# An antibody against the sheet of ribosome hibernation promoting factor

The exposed β-sheet of bacterial ribosome hibernation promoting factor poses a mixed chemical problem. Small hydrophobic side chains lie among acidic and basic ones, so a binder must cover nonpolar surface while accommodating charges that are costly to remove from water.

Target sequence: METHFTFRNMEPSDSAKEHVLKKMKKFQKYLIKPTRSTVILSTDRFLKQCEIAVIDNGHEYVGVESNQDMYVAIDKAVDKITTQLKKAKEKIKDHKKS

Starting antibody Fv: VH: QVQLQESGPGLVKPSETLSLTCTVSGFSITDFNLHWVRQAPGKGLEWLGVIKIGGSTSYNTPFTSRLTISVDTSKNQFSLKLSSVTAADTAVYYCARETLEALSHWGQGTLVTVSS VL: EIVLTQSPDFQSVTPKEKVTITCRASQSVLLQLHWYQQKPDQSPKLLIKHATQLESGIPSRFSGSGSGTDFTLTINSLEAEDAATYYCQQTLSPLSTFGQGTKLEIK

All structures and outcomes here are computational predictions, with no binding measured. Antibody residues are marked HC (heavy chain) or LC (light chain) and numbered sequentially along each chain; unmarked residues belong to the target. Each variant is built on, and compared with, the best design so far.

## The charged rim and light-chain contacts

The first variant, HC D31->Q + LC K49->H, replaces residues that form salt bridges with K80 and E60, respectively. It comes out behind in the prediction and has no reliable pose. Lost charge pairing is a plausible cause, though the two mutations cannot be separated.

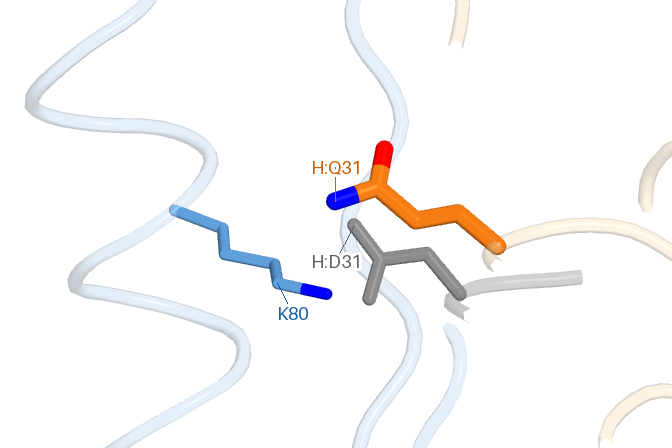
HC D31->Q beside K80, with the old side chain gray, the new one orange and the target blue. In every panel, a dashed line is a polar contact in that particular model; the discussion ignores those that don't recur across predictions.

HC D31->A + LC Q53->Y changes the partner of K80 and a glutamine that grazes R36 and T38. Predicted affinity is lower. The model cannot place this antibody with confidence, and either mutation could be responsible.

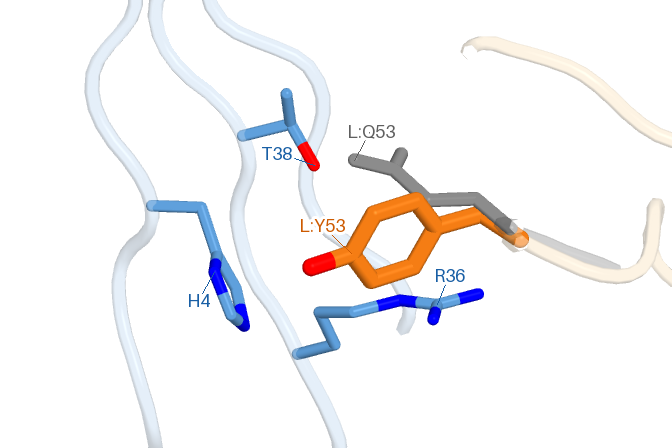
LC Q53->Y, laid onto the earlier pose, with H4, R36 and T38.

LC Q32->L alters a CDR-L1 residue in slight contact with T6 and R8. The mutation is expected to hurt. The pose becomes uncertain, suggesting that hydrophobicity alone is insufficient here.

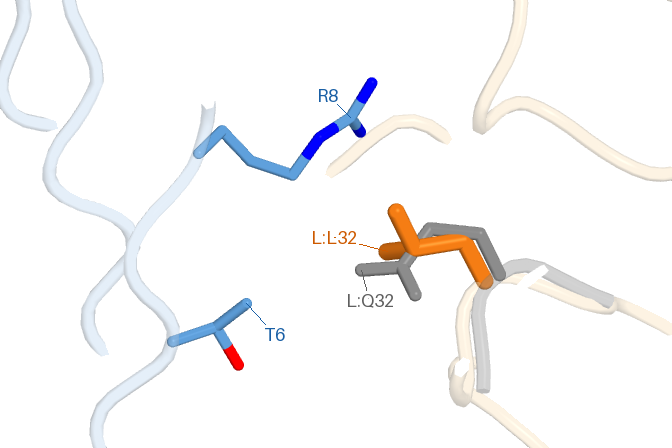
LC Q32->L with T6 and R8.

HC D31->Y changes only the aspartate paired with K80. This variant falls behind in the prediction, without a settled binding mode. Every neutral replacement tried here appears in a less favored variant, consistent with the lysine preferring an acidic partner.

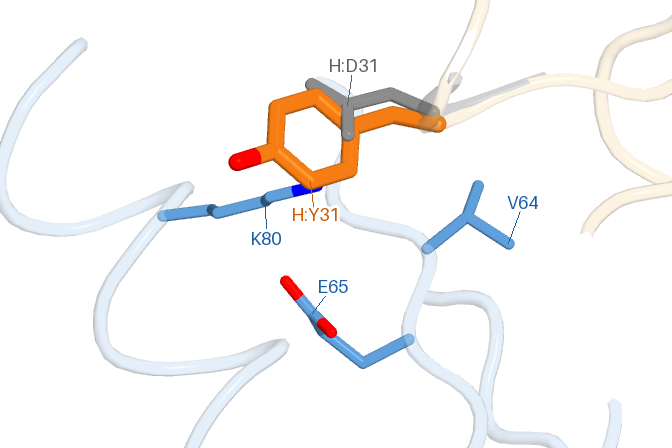
HC D31->Y, laid onto the earlier pose, with V64, E65 and K80.

LC Q53->Y now appears alone, at the glutamine bordering R36 and T38. Predicted affinity drops, and no dependable pose emerges. The ring may fit this polar edge poorly, and its cost means that the earlier paired result cannot be assigned to HC D31->A.

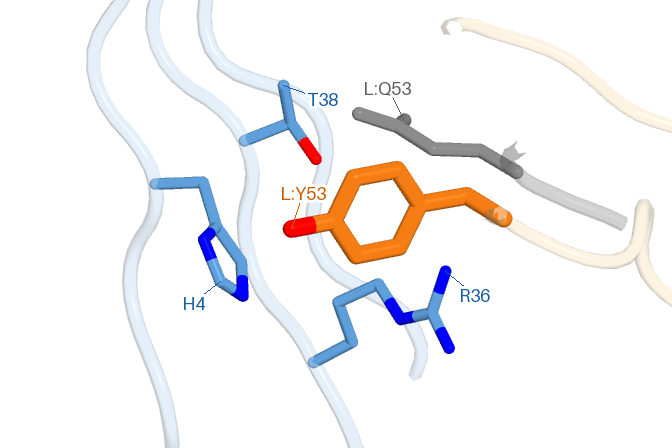
LC Q53->Y with H4, R36 and T38.

LC K49->R exchanges the framework lysine bridging to E60 for another cation. It is expected to help and is carried forward. Yet the arginine only brushes E60, and the backbone hydrogen bond between LC L54 and R36 disappears, so the contacts do not explain the gain.

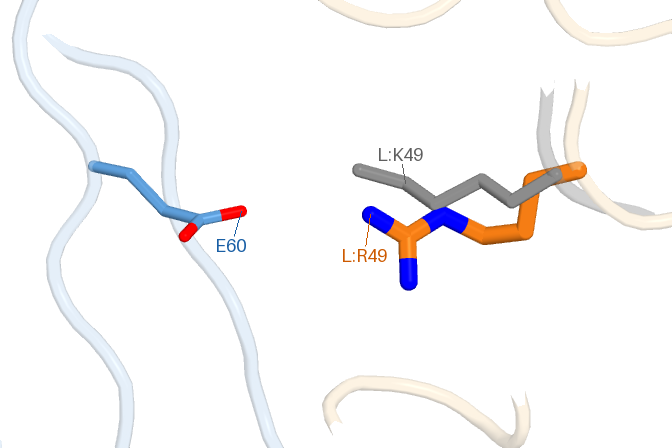
LC K49->R with E60.

LC L54->R replaces a leucine at the fringe of R36. The prediction is essentially unchanged, and leucine stays. Arginine makes equally little contact, probably leaving its charge in solvent.

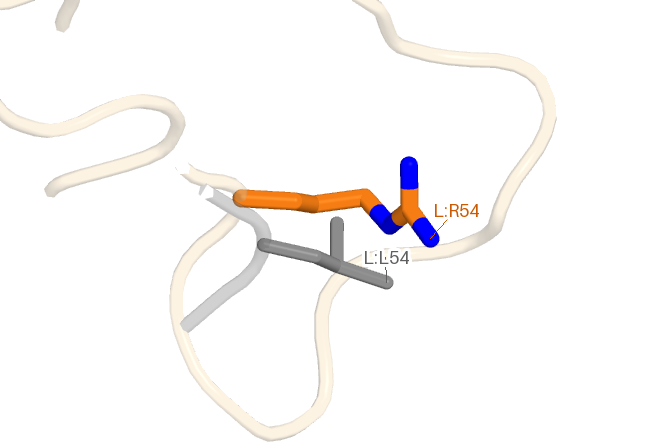
LC L54->R, with no target residue close enough to show.

## The central sheet and the surface around R8

HC L100->I alters the CDR-H3 residue that rests on T38, I40, E51 and A53 and makes a backbone hydrogen bond to E51. Predicted affinity is far lower, and the pose is unresolved. Isoleucine has the same volume but branches nearer the backbone, suggesting that shape matters here.

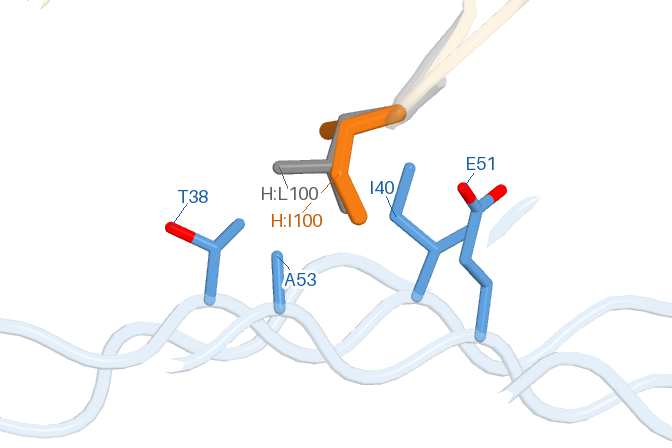
HC L100->I with T38, I40, E51 and A53.

LC L30->E + LC Q32->F changes a leucine with no consistent target contact and a glutamine that now only skims R8. The pair comes out far ahead in the prediction, and both are kept. LC F32 lies against T6 and R8, LC H50 gains packing with T6 and I40, and LC L54 recovers its backbone bond to R36.

A flat ring can cover threonine and lie along an arginine, which may explain why phenylalanine fares differently from leucine. LC E30 makes no steady contact, but its contribution cannot be excluded.

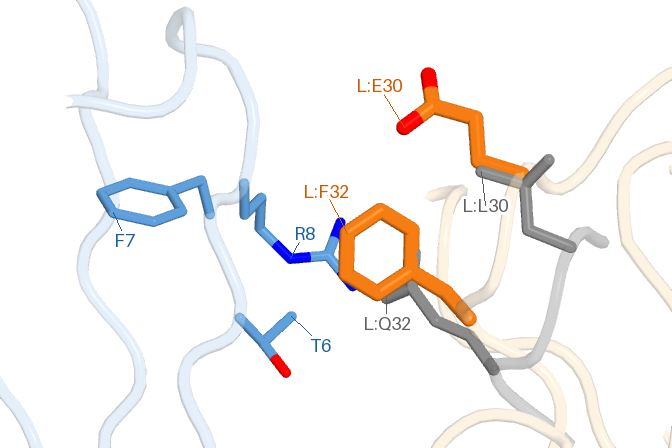
LC L30->E + LC Q32->F with T6, F7 and R8.

HC E101->L replaces a glutamate that contacts R8 and I40 and forms a salt bridge with R8. Predicted affinity is higher, making this the best design so far. Leucine retains the packing while the pose shifts: HC N33 hydrogen-bonds to Q49 and HC K52 pairs with D44. Meanwhile, HC E98 approaches the like-charged E51, and the contacts just gained by LC H50 and LC L54 are lost. A nonpolar neighbor for I40, together with the new heavy-chain bonds, may outweigh these costs and the missing bridge.

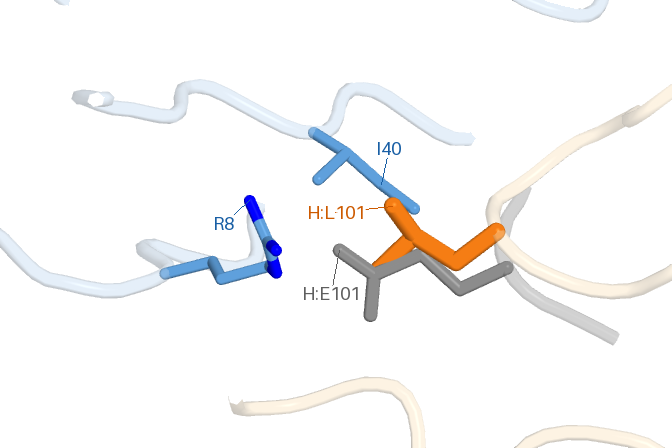
HC E101->L with R8 and I40.

HC L100->I recurs in this shifted setting, where leucine still covers T38, I40, E51 and A53. It is expected to hurt greatly. Isoleucine keeps the same partners and the backbone bond, so the contacts offer no explanation; a subtler mismatch from β-branching is possible.

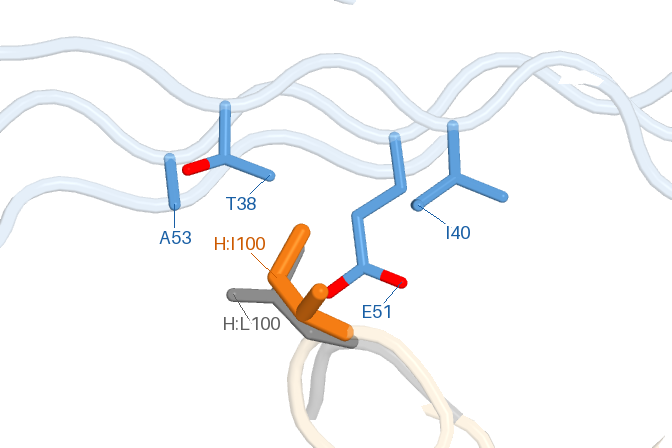
HC L100->I among T38, I40, E51 and A53.

## CDR-L3 and the heavy-chain loops

LC P94->N changes a proline lightly touching R8, N9 and D44. The variant comes out level in the prediction and is not retained. Asparagine hydrogen-bonds to R8 and D44 and packs against D44, but these gains may only repay the costs of shedding water and loosening the loop.

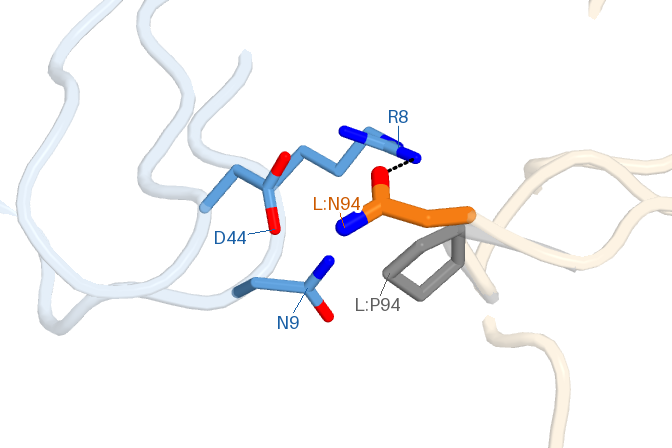
LC P94->N with R8, N9 and D44.

HC I53->L + HC L100->T alters the isoleucine on V64 and the leucine spanning T38, I40, E51 and A53. Predicted affinity falls sharply. HC L53 still meets V64, whereas HC T100 keeps only the T38 packing and the backbone bond to E51. Hydrogen bonds from HC N33 to Q49 and LC L92 to N9 also vanish. The smaller, β-branched threonine is the likelier cause, although it is not tested alone.

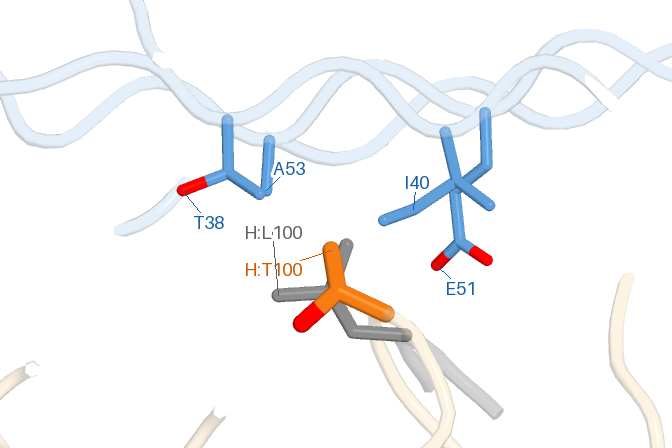
HC L100->T with T38, I40, E51 and A53.

HC E98->R reverses a negative charge lying close to E51. It comes out behind in the prediction. Arginine gains a hydrogen bond to Q49 but sits near R8, apparently exchanging one repulsion for another.

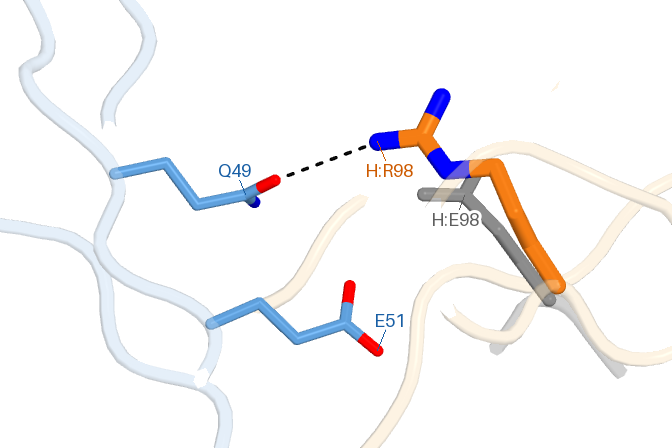
HC E98->R with Q49 and E51.

LC S93->D puts an acid in place of a serine that scarcely reaches R8. Predicted affinity holds steady, and serine is kept. The aspartate remains marginal to the interface, probably too poorly placed to form a salt bridge.

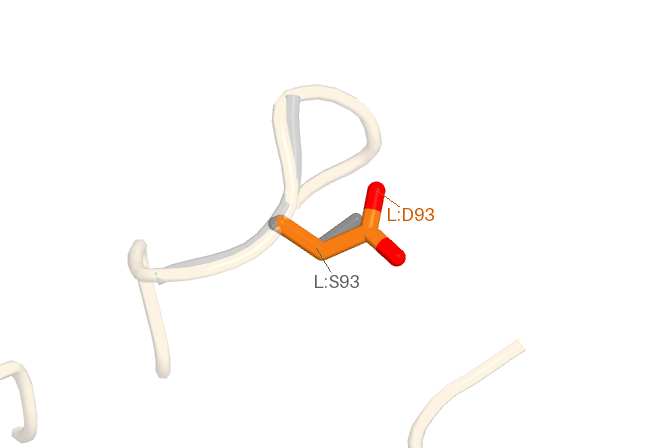
LC S93->D, with no target residue near enough to draw.

## The T6 edge and the valine patch

LC F32->S removes the ring lying against T6 and R8. This variant trails far behind in the prediction and lacks a reliable pose. Because LC E30 is still present, the result supports an important role for the ring itself, whose surface serine cannot supply.

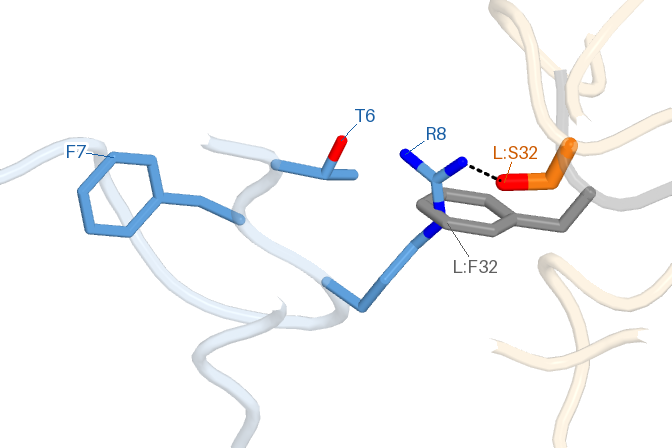
LC F32->S with T6, F7 and R8.

HC I53->V + LC L92->Y changes the isoleucine on V64 and a leucine with backbone hydrogen bonds to R8 and N9. Together they are expected to hurt. Valine keeps V64 and adds a backbone bond to S66; tyrosine retains only the bond to R8, to which LC S93 also gains one. However, HC F32 leaves V64 and HC T99 leaves V62. Lost nonpolar packing may outweigh the added bonds, though neither mutation can be singled out.

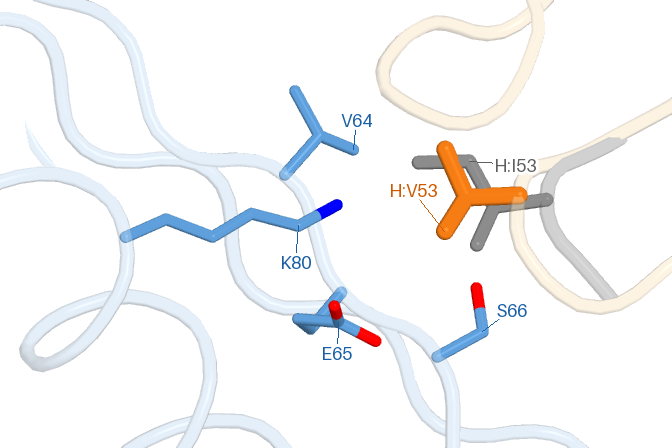
HC I53->V with V64, E65, S66 and K80.

HC T99->F enlarges the residue resting on V62. Predicted affinity is lower. The ring reaches A53 and E60 as well as V62, but may crowd the loop or shield the E60 carboxylate from water without compensation.

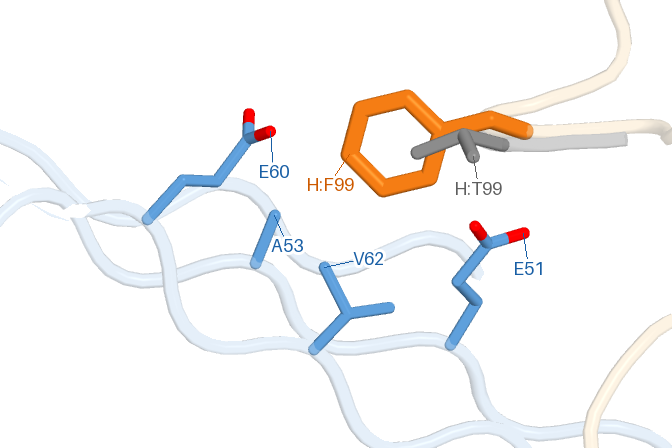
HC T99->F with E51, A53, E60 and V62.

## The interface as a whole

The best design overall carries HC E101->L + LC L30->E + LC Q32->F + LC K49->R. It comes out far ahead of the start in the prediction, with a confidently modelled interface.

Final sequence: VH: QVQLQESGPGLVKPSETLSLTCTVSGFSITDFNLHWVRQAPGKGLEWLGVIKIGGSTSYNTPFTSRLTISVDTSKNQFSLKLSSVTAADTAVYYCARETLLALSHWGQGTLVTVSS VL: EIVLTQSPDFQSVTPKEKVTITCRASQSVELFLHWYQQKPDQSPKLLIRHATQLESGIPSRFSGSGSGTDFTLTINSLEAEDAATYYCQQTLSPLSTFGQGTKLEIK

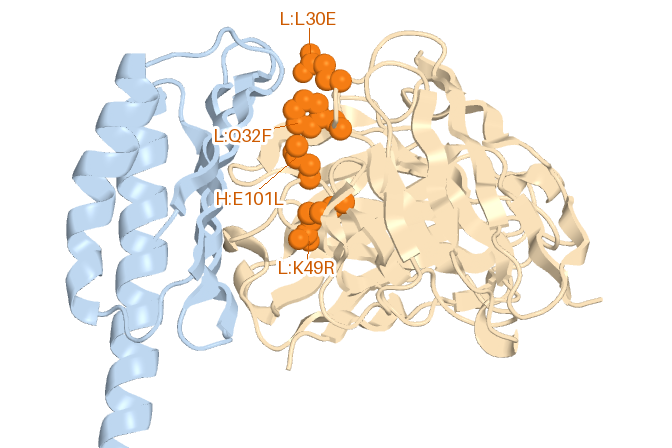
The final complex, with the target pale blue, the binder pale orange and the changed side chains as orange spheres.

The predictions favor a nonpolar center with specific shapes: leucine at HC 100 over T38, I40, E51 and A53, leucine at HC 101 against R8 and I40, and phenylalanine at LC 32 across T6 and R8. Alongside, HC F32, HC I53 and the compact HC T99 cover V62 and V64.

Around this center, the favored design supplies polar partners: HC D31 for K80, HC K52 for D44, HC N33 for Q49, and CDR-L3 backbone bonds to R8 and N9. Arginine is preferred to lysine at LC 49, for unclear reasons.

The predictions disfavor β-branching at HC 100, leucine or serine at LC 32, arginine at HC 98, and the aromatic replacements tried at HC 31, HC 99 and LC 53. Extra charges or hydrogen bonds at LC 54, LC 93 and LC 94 bring no expected benefit. On this sheet, side-chain fit appears to matter more than simply adding contacts.